# Designing a nanobody against YgaV

The target is the putative HTH-type transcriptional regulator YgaV from Bacillota: MEQKSRQIAKLLRVLANEYRLLILCELIKEPKTVGALGEKINSISQPALSQHLSLLKAHGILDSSKSGQSVTYFLADSRVREIIALLKEHYCEQDE

The starting nanobody, numbered sequentially rather than by an antibody scheme, is: QVQLVESGGGLVQTGDSLRLSCAASGRTSSIYQMGWFRQAPGKERELVAAIDLLGGRTYYADFAKGRFTISRDNAKNMLYLRMSSLKPEDTAVYYCAAVAYDPSRGPYGASMYWGQGTQVTVSS

All structures and outcomes here are computed predictions, untested by experiment.

1. In the binder, Y108 hydrogen-bonds through its backbone to target S78 and rests against R79, while M112 sits among target P31, S65, T72 and F74. A colleague expects Y108H+M112L to bind more poorly than the starting design, the first incumbent. Do you agree?

Result: No, predicted binding is comparable, and the incumbent stays. Both new residues keep the old contacts. Histidine can supply the same backbone bonds, and leucine is probably close enough to methionine in size and hydrophobicity to fill its place.

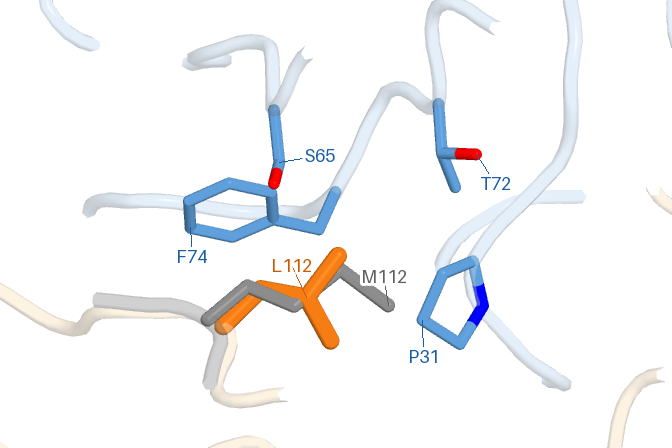
Binder edit M112L, with the old side chain in gray, the new one in orange and target P31, S65, T72 and F74 in blue. Dashes in these pictures mark polar contacts in a single prediction; a bond that most other predictions lack is treated as absent in the text.

2. M112W puts tryptophan where the binder's methionine meets target P31, S65, T72 and F74. What is the predicted consequence for binding?

Result: Decline, and a large one, so the edit is dropped. The design cannot be placed reliably on the target, leaving no contacts to inspect. A rigid double ring is probably too bulky for a space that suits a flexible chain.

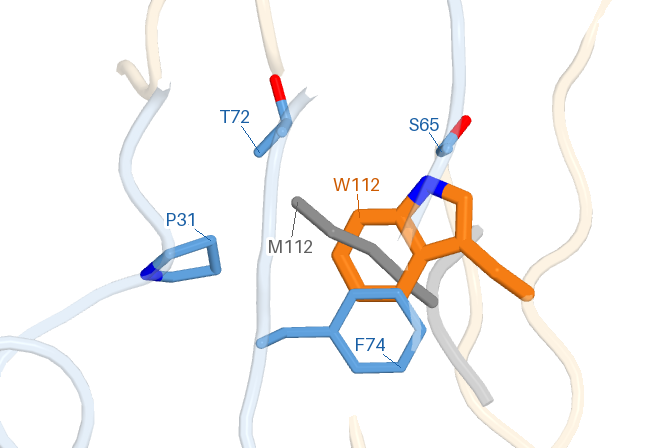
M112W beside target P31, S65, T72 and F74.

3. Binder Y101, in CDR3, lies against target S78. What is the expected binding outcome of Y101V?

Result: Probably improved binding, and this design becomes the incumbent. Valine only grazes S78, and binder Q33 shifts its hydrogen bond from the backbone of target K29 to that of L27. The contacts do not clearly explain the gain, though removing the ring may let the loops settle differently.

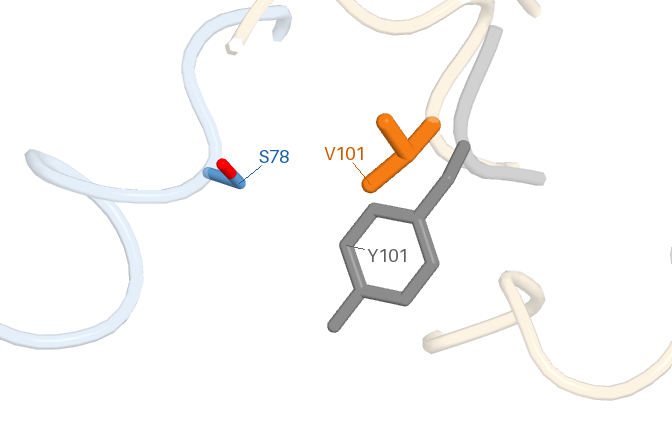
Y101V next to target S78.

4. Binder D52, in CDR2, has no consistent target partner in the incumbent, and V99, in CDR3, leans on target F74. Rate D52W+V99L for predicted binding: helps, hurts or neutral?

Result: Hurts, severely, and neither edit is kept. No dependable model of the complex emerges. Both edits add bulk, so crowding is plausible, but their effects cannot be separated.

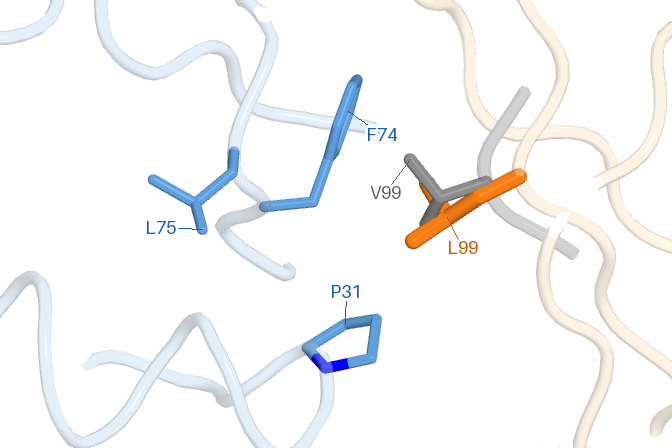
V99L with target P31, F74 and L75.

5. M112F offers phenylalanine to target P31, S65, T72 and F74, which surround the binder's methionine. Your colleague predicts weaker binding than the incumbent's. Is that so?

Result: Yes, predicted binding is far weaker, and methionine stays. The binding arrangement is too uncertain to read, but a flat, stiff ring may be unable to follow the surface as methionine or leucine can.

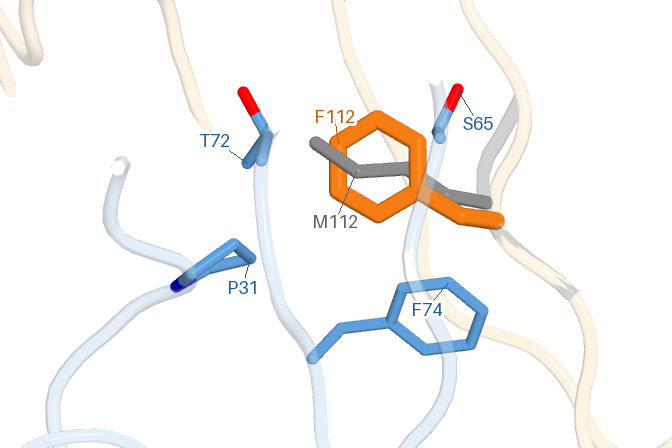
M112F among target P31, S65, T72 and F74.

6. Binder Y108 touches target R79 and bonds through its backbone to S78. Binder A110 rests on target A76, and their backbones share a hydrogen bond. Which word describes the predicted effect of Y108H+A110S on binding?

Result: Decline, so the incumbent stands. Both positions keep their contacts, which leaves the loss without a direct explanation. Since Y108H is tolerated alongside M112L in design 1, suspicion falls on serine's polar hydroxyl beside the nonpolar A76, although that edit is not isolated.

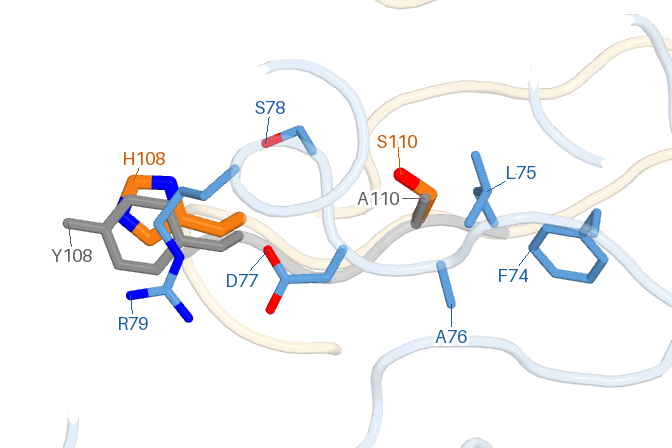
Y108H+A110S along target residues F74 to R79.

7. V99Y replaces the small, branched binder side chain that contacts target F74 with an aromatic one. What should be expected of binding?

Result: Probably greatly diminished binding, and the edit is set aside. The design finds no trustworthy placement on the target. Tyrosine can stack with phenylalanine, but there may be too little room here, a reading consistent with design 4, which also enlarges this residue.

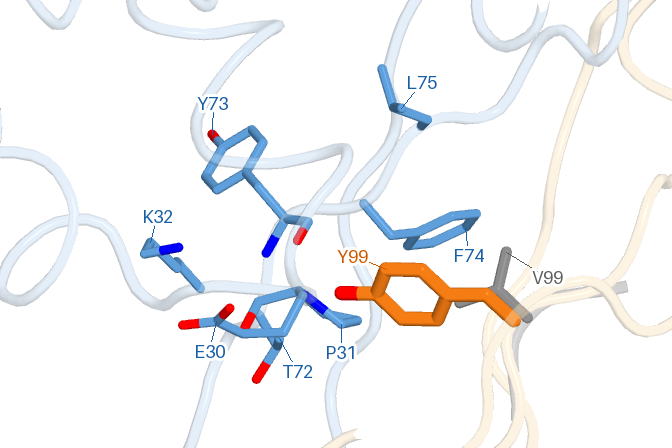
V99Y laid onto the earlier design's pose, near target E30, P31, T72 and F74.

8. Binder Q33, in CDR1, hydrogen-bonds to the backbone of target L27 and I28, while G109, in CDR3, just brushes target A76. Is Q33W+G109R predicted to help, hurt or be neutral?

Result: It helps, and both edits join Y101V in the incumbent. W33 lies against target E30 and P31. R109 contacts target G60 and A76, hydrogen-bonds to the G60 backbone and forms a salt bridge with D77. An aromatic face suits proline, and arginine reaches partners that glycine cannot, so either edit or both could be responsible.

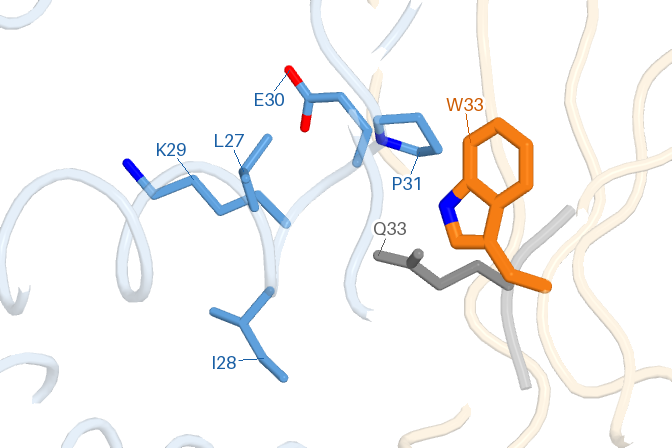
Q33W beside target residues L27 to P31.

9. W33R exchanges the binder's ring on target E30 and P31 for a positively charged chain. A colleague thinks this design will bind less well than the incumbent. What is your opinion?

Result: The prediction sides with your colleague, by a wide margin, and W33 stays. Arginine hydrogen-bonds to the backbone of target I28 and K29 and makes no salt bridge with E30. Those bonds apparently cannot replace the broad contact of the ring.

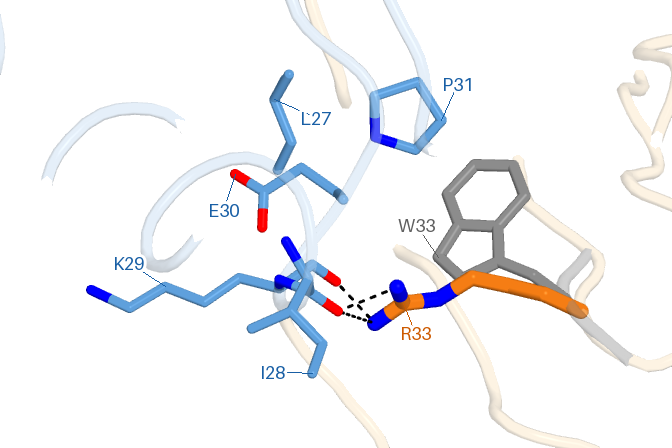
W33R with target I28, K29, E30 and P31.

10. M112F is now made in the binder carrying W33 and R109, where methionine still touches target P31, S65, T72 and F74. What verdict sums up the modelled change in binding?

Result: Decline, again a steep one, and the edit is discarded. This time the contacts can be read: phenylalanine reaches P31, S65 and F74 but loses T72. That suggests shape matters here as well as hydrophobicity.

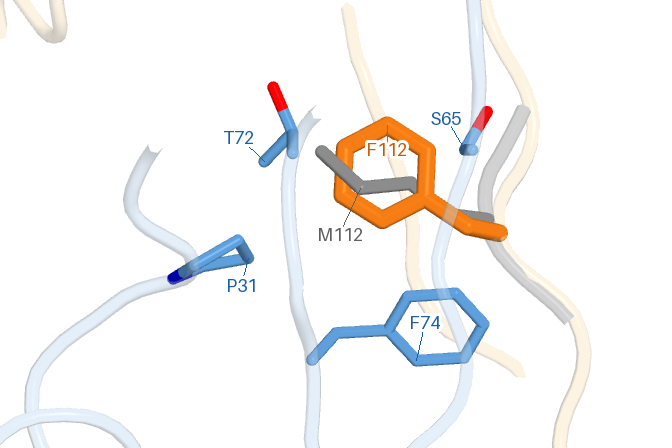
M112F with target P31, S65, T72 and F74.

11. W33I puts a smaller hydrophobic residue where the binder's tryptophan covers target E30 and P31. How is binding expected to respond?

Result: It probably diminishes, so the incumbent holds. Isoleucine loses both contacts and only skims target I28 and K29. It seems to lack the reach and flat surface that tryptophan provides.

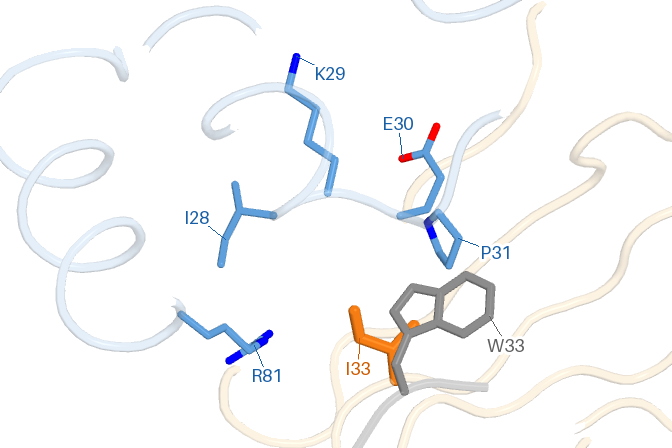
W33I near target I28, K29, E30, P31 and R81.

12. Binder A110 sits against target A76, joined to it by a hydrogen bond between backbones. How would you rate A110V for predicted binding: helps, hurts or neutral?

Result: Helps, and V110 enters the incumbent. Valine keeps both interactions with A76 and also reaches target F74 and S78. Its two extra methyl groups likely fill space that alanine leaves empty without disturbing the backbone pairing.

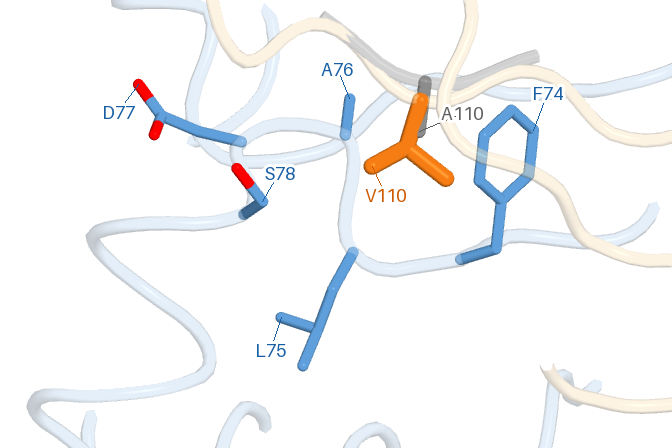
A110V along target residues F74 to S78.

13. Binder Y59, in CDR2, makes only glancing contact with target E30. Is it true, as a colleague suspects, that Y59V binds more poorly than the incumbent?

Result: No, computed binding is about the same, and the incumbent keeps Y59. Valine has no lasting contact with the target, suggesting that the tyrosine's light touch contributes little.

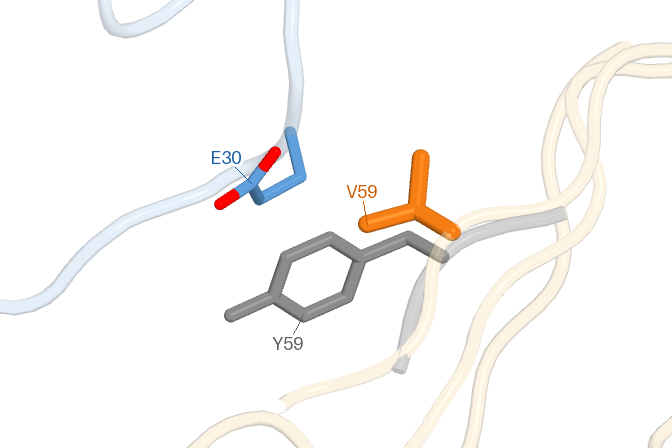
Y59V next to target E30.

14. Binder G55, in CDR2, has no regular target partner, whereas V110 meets target F74, A76 and S78. Can you give the predicted consequence of G55D+V110A?

Result: Decline, and neither edit is adopted. D55 also lacks a partner, and alanine retains only A76. Binder D52 gains a salt bridge with target R81, while binder E44 loses its bond to target G35. Undoing the gain of design 12 is the likeliest cause, though G55D may contribute.

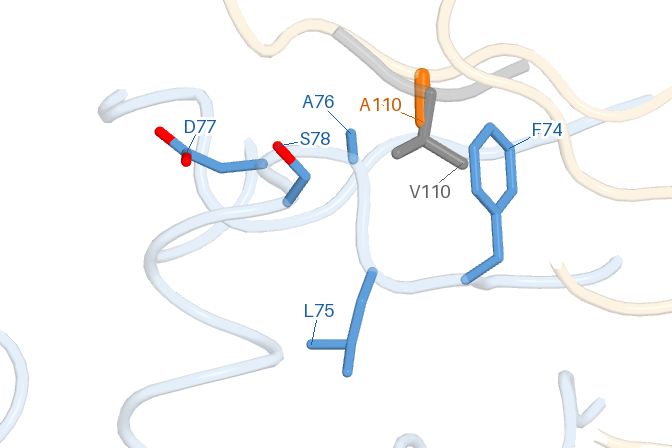
V110A with target F74, A76 and S78.

15. Binder R105, in CDR3, forms a salt bridge with target D63. What binding outcome is expected from R105G?

Result: Probably diminished binding, so R105 is retained. Glycine makes no stable contact, and binder framework residue E44 also loses its packing against target T33 and its bond to the G35 backbone. The missing charge pair is the simplest explanation, and glycine may loosen the loop as well.

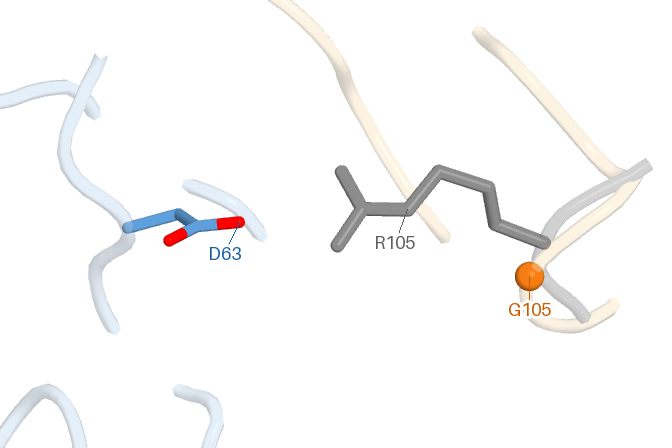
R105G beside target D63.

16. Binder W33 rests on target E30 and P31, and L54, in CDR2, scarcely reaches target R81. Does W33N+L54Y help predicted binding, hurt it or leave it unchanged?

Result: It hurts greatly, and the incumbent remains. Asparagine leaves E30 and P31 to hydrogen-bond with R81, while Y54 finds no steady partner. Binder R57 also ends up near target K88, bringing two positive charges together. Losing tryptophan probably matters, as in designs 9 and 11, but the two edits are not tested separately.

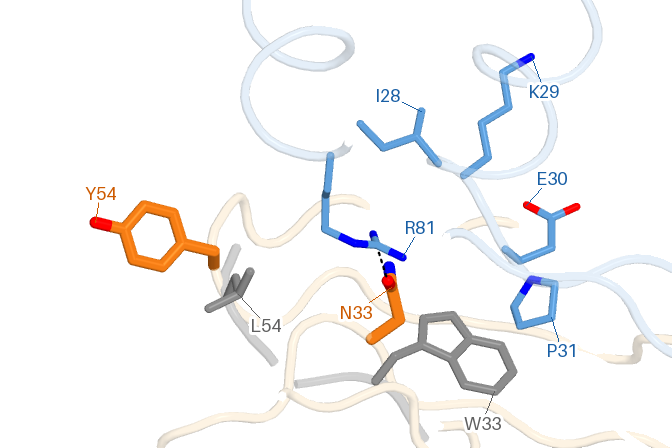
W33N+L54Y with target I28, K29, E30, P31 and R81.

The best design overall carries Q33W+Y101V+G109R+A110V and is predicted to bind far better than the starting nanobody, with a confidently modelled interface. Its sequence is: QVQLVESGGGLVQTGDSLRLSCAASGRTSSIYWMGWFRQAPGKERELVAAIDLLGGRTYYADFAKGRFTISRDNAKNMLYLRMSSLKPEDTAVYYCAAVAVDPSRGPYRVSMYWGQGTQVTVSS

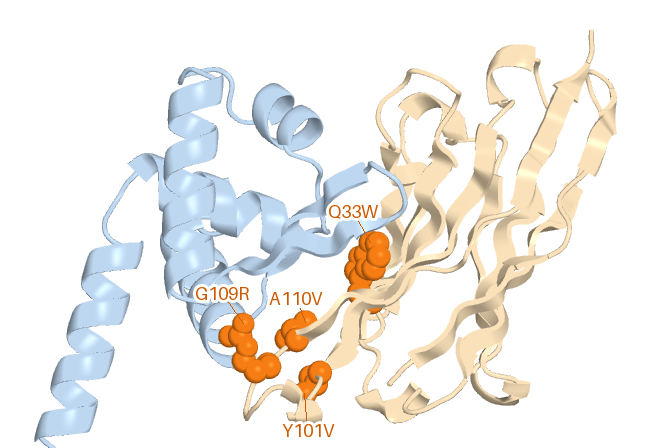
The whole final complex, with the target in pale blue, the binder in pale orange and the side chains that differ from the start as orange spheres.

Against YgaV, the predictions favor a binder whose CDR3 pairs with the target backbone, position 108 with S78 and position 110 with A76. Valine suits binder position 110, where it also reaches target F74. Position 112 calls for methionine, or probably leucine, against target P31, S65, T72 and F74, and position 105 for an arginine to pair with target D63. In CDR1, they favor a broad tryptophan ring at 33 over target E30 and P31.

Binder R109 bonds to the backbone of target G60 and A76 in the final model, although its own contribution is never isolated. Framework residues E44, R45 and W114 add hydrogen bonds to target T33, S67 and S65 respectively, but no edit tests them.

The predictions argue against aromatic rings at binder positions 112 and 99, against trading W33 for a smaller or charged residue, and against glycine at 105. They also favor valine over the bulkier tyrosine at 101, and over the smaller alanine at 110.